Researcher: The target is a cupin domain-containing protein from Bacillaceae: MENIFNLQELMNKFKGSEHSYNEFFNTSSMSVGIYELKAGEIDTQQPHTEDELYFIISGESQMFVGENHFTVKDGSFVFVEKNVKHQFYDIKKDLTVIVIFSPAEYTLAK

The starting antibody Fv, with heavy (HC) and light (LC) chains each numbered sequentially, is: VH: EVQLQQSGPELEKPGASVKISCMASGYDFTKYEMNWVKQSNGKSLEWIGNIVPSNGRTRYNQKFKDKATLTVDKSSSTAYMQLKSLTSEDSAVYYCARWNMSLDTDDDDDYWGQGTSVTVSS VL: DIVMTQSPATLSVTPGDRVSLSCRASQSIGFFLHWYQQKSHESPRLLIKYASKSVIPSRFSGSGSGSDFTLSINSVEPEDVGVYYCQNLFQGAITFGSGTKLEIK

The predicted pose of the binder on its target:
Amino acid sequence: MENIFNLQELMNKFKGSEHSYNEFFNTSSMSVGIYELKAGEIDTQQPHTEDELYFIISGESQMFVGENHFTVKDGSFVFVEKNVKHQFYDIKKDLTVIVIFSPAEYTLAK
Amino acid sequence: EVQLQQSGPELEKPGASVKISCMASGYDFTKYEMNWVKQSNGKSLEWIGNIVPSNGRTRYNQKFKDKATLTVDKSSSTAYMQLKSLTSEDSAVYYCARWNMSLDTDDDDDYWGQGTSVTVSS
Amino acid sequence: DIVMTQSPATLSVTPGDRVSLSCRASQSIGFFLHWYQQKSHESPRLLIKYASKSVIPSRFSGSGSGSDFTLSINSVEPEDVGVYYCQNLFQGAITFGSGTKLEIK
Repeated sequence: MENIFNLQELMNKFKGSEHSYNEFFNTSSMSVGIYELKAGEIDTQQPHTEDELYFIISGESQMFVGENHFTVKDGSFVFVEKNVKHQFYDIKKDLTVIVIFSPAEYTLAK
Repeated sequence: EVQLQQSGPELEKPGASVKISCMASGYDFTKYEMNWVKQSNGKSLEWIGNIVPSNGRTRYNQKFKDKATLTVDKSSSTAYMQLKSLTSEDSAVYYCARWNMSLDTDDDDDYWGQGTSVTVSS
Repeated sequence: DIVMTQSPATLSVTPGDRVSLSCRASQSIGFFLHWYQQKSHESPRLLIKYASKSVIPSRFSGSGSGSDFTLSINSVEPEDVGVYYCQNLFQGAITFGSGTKLEIK
């Protein structure tokens, strides 16, 4: 198990990935990945069975979580409770987002 | 001025493949997704999928996942859709479209190609 | 899939009438709904985005949220003849209504 990760190295590793979300860390208690969306892109994500914490490394966008709508930008943290609908929209600047699931993504889906 | 110019009408046999082009001009091709839409019987609209020109990432309506393939050529600012294993149900008008997902209404309209008619003979 | 149901299927009107076209989603889509007009032999044209935001100041206005949406035409003109579609964009699950055909008597 690696204990240290570098953001730029991870982003270089995932360059050219066919997926917007790329996981780089997974344990029984959590999983973490990088979520990237281009300005103007449609966010197609669906509710997850695990709680999520988003950290906006860079970008600017509208977002809803449940019925709450707000602007996110560099440095924003967003909590999304399990099973709650959420979506980035009106993406003005390319988004780079760290997503932390607790417990690990899909642990509760089974 | 933004324009999406599609390739001309296609008449094909069942089982063939066809590749439709959509040439974009008047904007930075890499900054917007390109969507594809099927219109059947002059009325019914169905989203096929889209493609992100900067990296080629695609998303498909599940109904069209095994029918359509979306690609781009950044050097010519052209998007392509290939339809394979054609049947009479594929006879339709196909549009490319650059949709405006901004909340703002200034300077940002949707743009659609003129449509490409595909007819699959029986 | 989110099903978009439009009514009526056909609406015959007199120039100057005020009309309303209905679009219903099979589940809540918030305000993620666009309205399009398609005239004969033309590509669709965006009229309203996000339920209520008019693209061009015009006789067209949109209202509603959640699952019930309305396109209103304040005073119908002969050039408004065509088919009107609602489009769901909620979470990228793009679906269109079956359309309402607007005709002049």

Modeller: All structures and binding outcomes here are predictions from modelled complexes, not measurements.

Researcher: Is HC p.Asp104Gln + LC p.Phe31Leu + LC p.Phe32Tyr predicted to improve on the starting design?

Modeller: No, it is a large step backward. Originally, HC Asp104 forms a salt bridge with target Lys92, LC Phe31 lies against target His69 and Tyr89, and LC Phe32 meets target Phe64, Gln87 and Tyr89. The mutant removes a charge and alters both rings, but it cannot be placed reliably on the target, and no single replacement can be blamed.

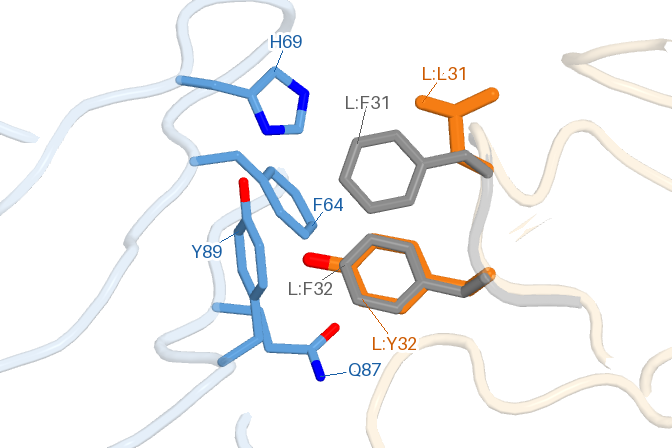
LC p.Phe31Leu + LC p.Phe32Tyr is overlaid on the earlier pose, with old side chains gray, new ones orange, and target Phe64, His69, Gln87 and Tyr89 blue. Here and below, any dashes link polar atoms that lie close in one sampled model; a bond that most other predictions lack is treated as absent in the text.

Researcher: True or false: LC p.Phe32Tyr alone changes the starting design's predicted binding very little.

Modeller: False; predicted binding deteriorates sharply. Tyrosine adds only a hydroxyl to the ring facing target Phe64, Gln87 and Tyr89, yet no dependable pose emerges. This largely aromatic patch may have trouble accommodating an extra polar group.

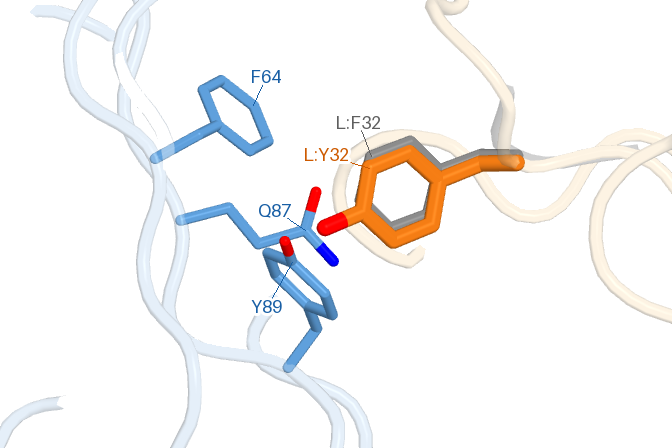
LC p.Phe32Tyr is overlaid on the earlier pose beside target Phe64, Gln87 and Tyr89.

Researcher: Is LC p.Phe32His + LC p.Phe90Pro + LC p.Gly92Asn expected to bind more tightly or more loosely than the starting design?

Modeller: Much more loosely, by prediction. Histidine makes the ring at LC 32 smaller and more polar, proline removes the ring resting on target Phe64 and Lys85, and asparagine adds bulk where glycine grazes target Ile42, Asp43, Thr44 and Gln87. Any of these could hurt, and the mutant's placement is too uncertain to show new contacts. The starting design stays.

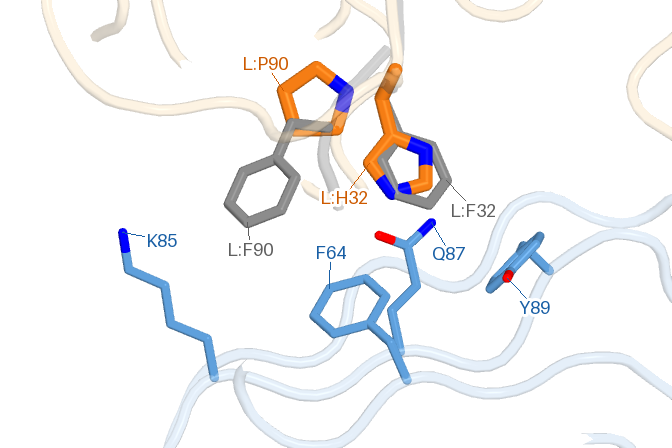
LC p.Phe32His + LC p.Phe90Pro is overlaid on the earlier pose near target Phe64, Lys85, Gln87 and Tyr89.

Researcher: Is HC p.Glu33Ser + HC p.Met101Leu + LC p.Ala93Gln a predicted improvement?

Modeller: Yes, and all three replacements carry forward into the best design so far. HC Glu33 hydrogen-bonds to the backbone of target Ile42 but sits close to target Glu41, another negative charge. Serine gives up that bond and only brushes target Gly40 and Glu41, plausibly relieving repulsion. HC Leu101 covers target Ile42 as methionine does, and LC Gln93 just reaches target Gln46, where alanine has no stable contact. HC Val52 also gains packing with target Lys38, and HC Arg59 a hydrogen bond to target Thr44. The credit cannot be divided among the three.

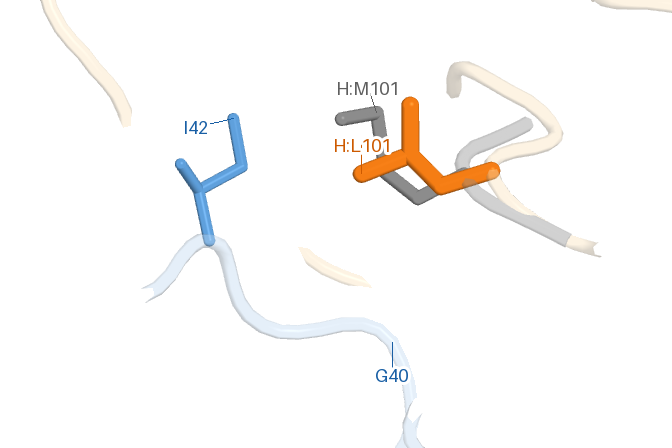
HC p.Met101Leu is shown with target Gly40 and Ile42.

Researcher: True or false: compared with the best design so far, LC p.Phe32Ile changes predicted binding very little.

Modeller: False; predicted binding deteriorates. Isoleucine keeps the contact with target Tyr89 but loses those with Phe64 and Gln87. New contacts elsewhere, including LC Tyr50 against target Tyr89, do not compensate. A branched hydrophobic side chain apparently cannot span this patch as the flat ring does.

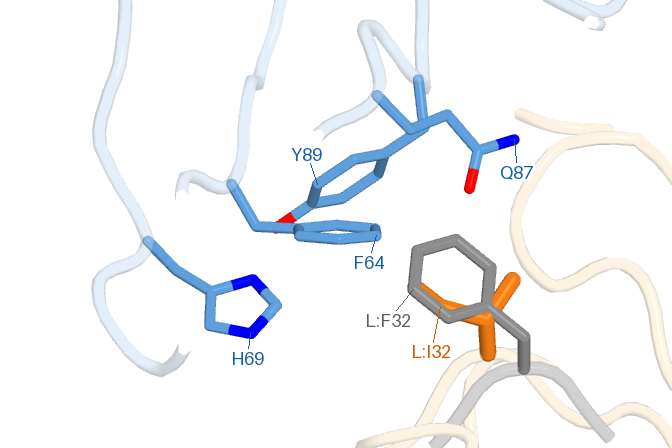
LC p.Phe32Ile is shown among target Phe64, His69, Gln87 and Tyr89.

Researcher: Is HC p.Ser102Arg modelled as a tighter or a looser binder than the best design so far?

Modeller: Looser, in the prediction. Serine hydrogen-bonds to target Lys92, whereas arginine lies against target Gly40. The salt bridge from HC Asp104 to target Lys92 also goes, as does the packing of HC Leu103 with target Tyr89. A long, positive side chain near that lysine may unsettle this whole stretch of the loop.

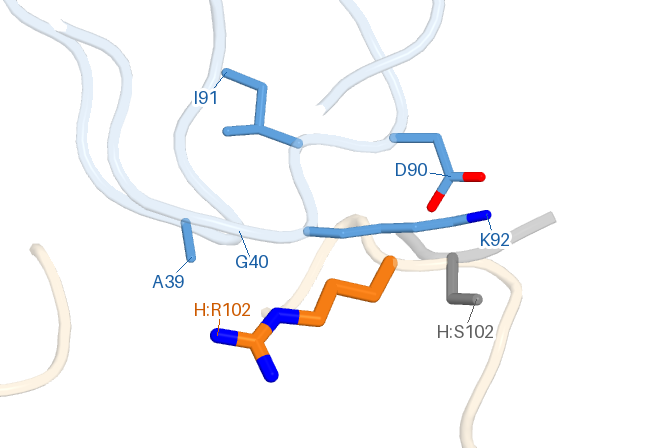
HC p.Ser102Arg is shown with target Gly40, Asp90 and Lys92.

Researcher: Is LC p.Gln91Leu predicted to improve on the best design so far?

Modeller: Yes, it is an improvement and is kept. Glutamine hydrogen-bonds to the backbone of target Gln45 and His86 and rests against target Gln87. Leucine trades these contacts for packing with target Phe64 and Lys85, while the binder's backbone bond to target Gln87 survives. A nonpolar side chain probably suits the phenyl ring and the lysine's hydrocarbon stem. Elsewhere, HC Trp99 meets target Ile42, and HC Arg57 exchanges its bonds to target Ser20, Glu36 and Glu41 for one to the backbone of target His19.

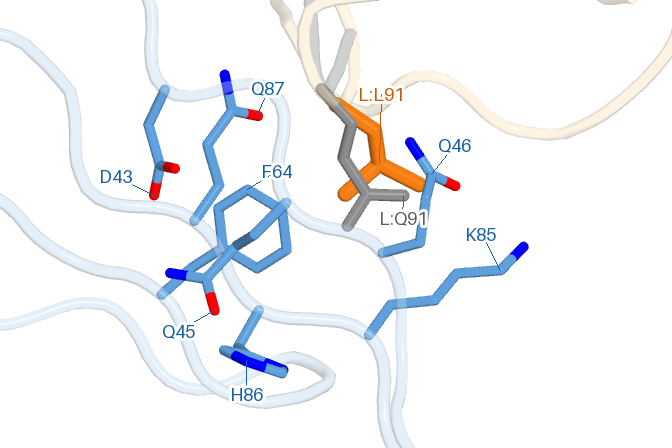
LC p.Gln91Leu is shown with target Gln45, Phe64, Lys85, His86 and Gln87.

Researcher: True or false: adding HC p.Arg59Ser to that design changes predicted binding very little.

Modeller: True, the prediction is about the same, so arginine stays. It forms a salt bridge with target Glu41 and hydrogen bonds with target Ser20 and Thr44, while serine only skims Thr44. However, HC Arg57 regains its bonds to target Ser20, Glu41 and the Glu36 backbone, which suggests that one arginine can cover for the other.

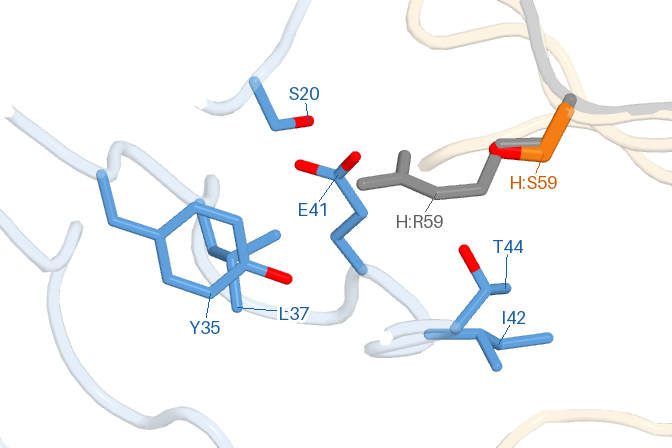
HC p.Arg59Ser is shown with target Ser20, Glu41 and Thr44.

Researcher: Is HC p.Ser54Tyr + LC p.Phe31Trp + LC p.Leu91Tyr expected to be tighter or looser than the best design so far?

Modeller: It is predicted to be far looser. HC Tyr54 presses against target Lys38, which serine hardly reaches. LC Trp31 retains the contacts with target His69 and Tyr89, and LC Tyr91 adds target Gln46, Pro47 and His86 to leucine's partners. These contacts do not explain the loss, but they show that larger rings touching more of the target need not help.

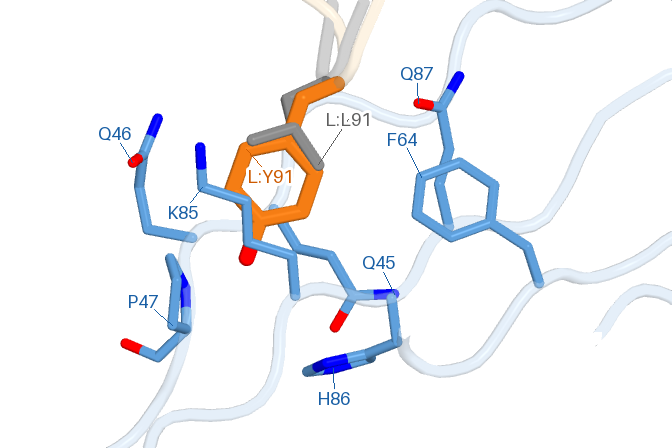
LC p.Leu91Tyr is shown with target Gln46, Pro47, Phe64, Lys85, His86 and Gln87.

Researcher: Does LC p.Phe32Val improve on the best design so far in the predictions?

Modeller: No, it is a major step backward. Phenylalanine bridges target Phe64 and Tyr89, and with valine there is no trustworthy pose. Valine is shorter than isoleucine and presumably fills even less of the ring's space.

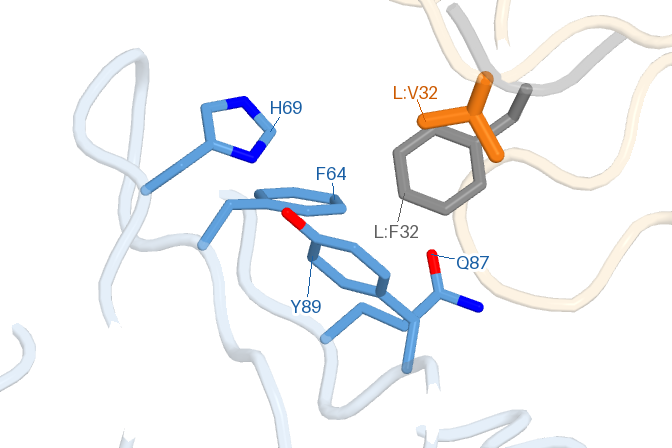
LC p.Phe32Val is overlaid on the earlier pose beside target Phe64, His69, Gln87 and Tyr89.

Researcher: True or false: HC p.Ser54Leu makes little difference to the predicted binding of the best design so far.

Modeller: False; modelled binding weakens. Leucine turns serine's glancing contact with target Lys38 into real packing, while HC Arg57 switches its bonding from the target His19 backbone to target Ser20 and Glu41. Nothing there clearly accounts for the decline, though this polar spot may favor a small side chain.

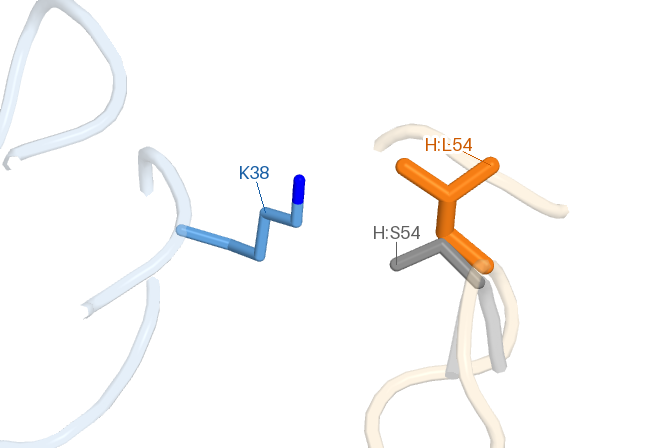
HC p.Ser54Leu is shown beside target Lys38.

Researcher: Relative to the best design so far, is HC p.Leu103Gly predicted to bind more tightly or more loosely?

Modeller: Much more loosely, as modelled. Glycine keeps the backbone hydrogen bond to target Asp90 but loses leucine's packing against target Tyr89 and Asp90. Neighbouring HC Ser102 also loses its bond to target Lys92. The leucine probably both covers the tyrosine and steadies a loop that glycine would make more flexible.

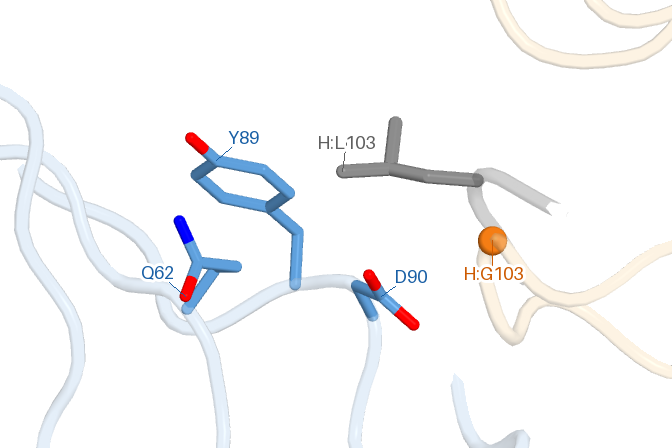
HC p.Leu103Gly is shown with target Gln62, Tyr89 and Asp90.

Researcher: Is LC p.Leu91Arg a predicted improvement on the best design so far?

Modeller: No, it is far worse. Leucine sits against target Phe64 and Lys85, whereas the arginine mutant has no reliable placement. A long, positive side chain is likely a poor match for a nonpolar contact beside a lysine.

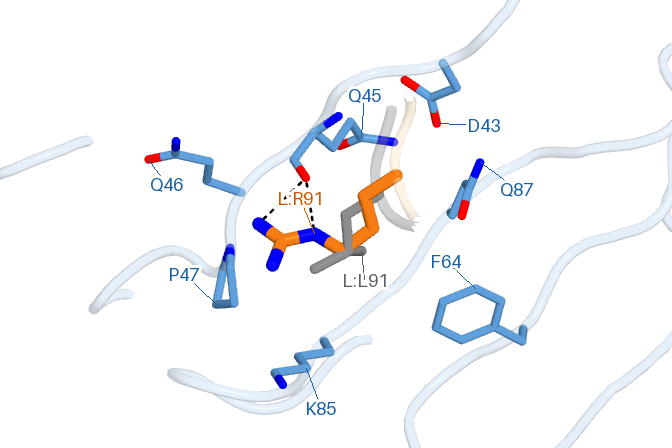
LC p.Leu91Arg is overlaid on the earlier pose near target Phe64, Lys85 and Gln87.

Researcher: True or false: against the best design so far, HC p.Asn55Lys changes predicted binding very little.

Modeller: False; predicted binding improves, and the lysine is carried forward. Asparagine only grazes target Lys38, while lysine hydrogen-bonds to the backbone of target Lys15. HC Arg57 also recovers its salt bridge with target Glu41, giving up its bond to target His19. The longer reach and restored charge pair seem to outweigh lost packing between HC Val52 and target Lys38, and between HC Trp99 and target Ile42.

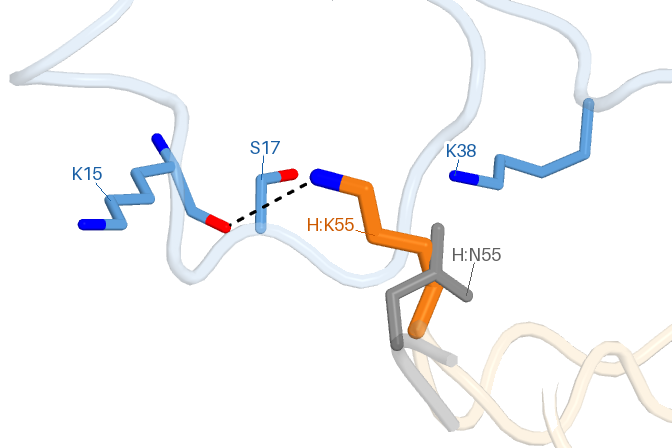
HC p.Asn55Lys is shown with target Lys15, Ser17 and Lys38.

Researcher: Is HC p.Ser54Lys expected to make that design a tighter or a looser binder?

Modeller: The prediction is looser. Where serine scarcely meets target Lys38, lysine puts a second positive charge close to it, although HC Trp99 regains contact with target Ile42. Repulsion may contribute, but neutral leucine also does worse here, so size could be the shared problem.

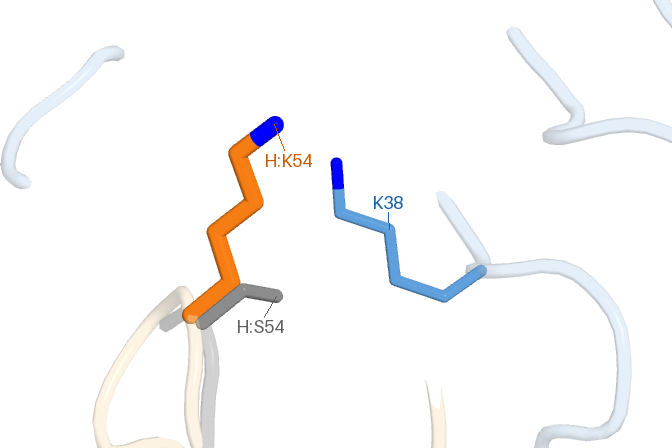
HC p.Ser54Lys is shown beside target Lys38.

Researcher: Is LC p.Phe32Tyr predicted to be an improvement when made on the best design so far?

Modeller: No, it is again a large step backward. This time tyrosine has a pose, touching target Phe64 and Tyr89 just as phenylalanine does. However, LC Leu91 loses contact with target Phe64, and LC Gln93 loses a hydrogen bond to target Gln46. Making room for the hydroxyl may disturb the neighbouring loop, and phenylalanine stays.

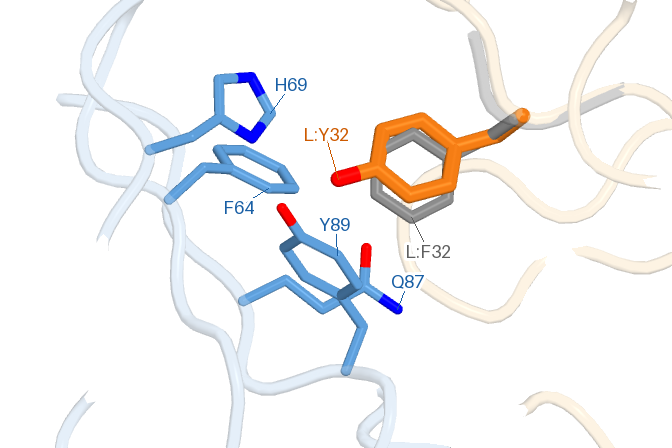
LC p.Phe32Tyr is shown among target Phe64, His69, Gln87 and Tyr89.

Researcher: Which design is best overall?

Modeller: It carries HC p.Glu33Ser + HC p.Asn55Lys + HC p.Met101Leu + LC p.Gln91Leu + LC p.Ala93Gln. Its interface is modelled with confidence, and it is predicted to bind far better than the starting design.

Its sequence is: VH: EVQLQQSGPELEKPGASVKISCMASGYDFTKYSMNWVKQSNGKSLEWIGNIVPSKGRTRYNQKFKDKATLTVDKSSSTAYMQLKSLTSEDSAVYYCARWNLSLDTDDDDDYWGQGTSVTVSS VL: DIVMTQSPATLSVTPGDRVSLSCRASQSIGFFLHWYQQKSHESPRLLIKYASKSVIPSRFSGSGSGSDFTLSINSVEPEDVGVYYCQNLFLGQITFGSGTKLEIK

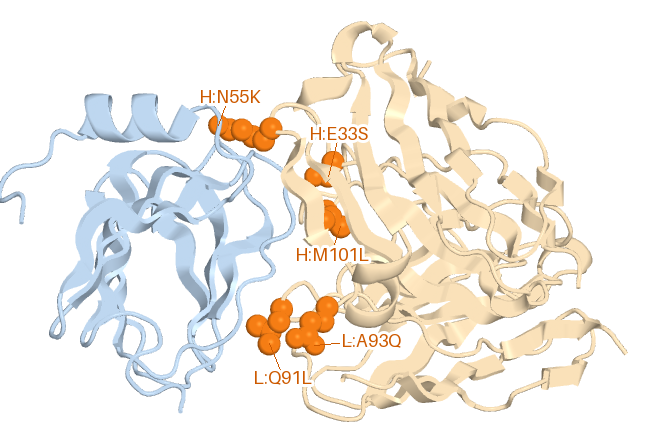
The whole final complex shows the target in pale blue, the binder in pale orange, and side chains that differ from the start as orange spheres.

Researcher: What does this target want from a binder?

Modeller: The predictions favor closely fitted nonpolar side chains around target Phe64 and Tyr89: phenylalanine at LC 32, and leucine at LC 91 and HC 103. LC Phe31 and LC Phe90 flank that patch, and HC Leu101 covers target Ile42, though none of those three positions is changed alone.

Around this core, they favor HC Ser102 and HC Asp104 pairing with target Lys92, HC Lys55 reaching the backbone of target Lys15, and LC Gln27 and LC Gln93 hydrogen-bonding to target Lys85 and Gln46, respectively. Target Glu41 appears to suit an arginine partner, with HC Arg59 dispensable while HC Arg57 is present, and perhaps a neutral residue at HC 33.

They argue against adding a hydroxyl to LC Phe32 or removing its ring, stripping the side chain from HC 103, putting arginine at LC 91 or HC 102, and enlarging HC Ser54, even when the bigger residue touches more of the target.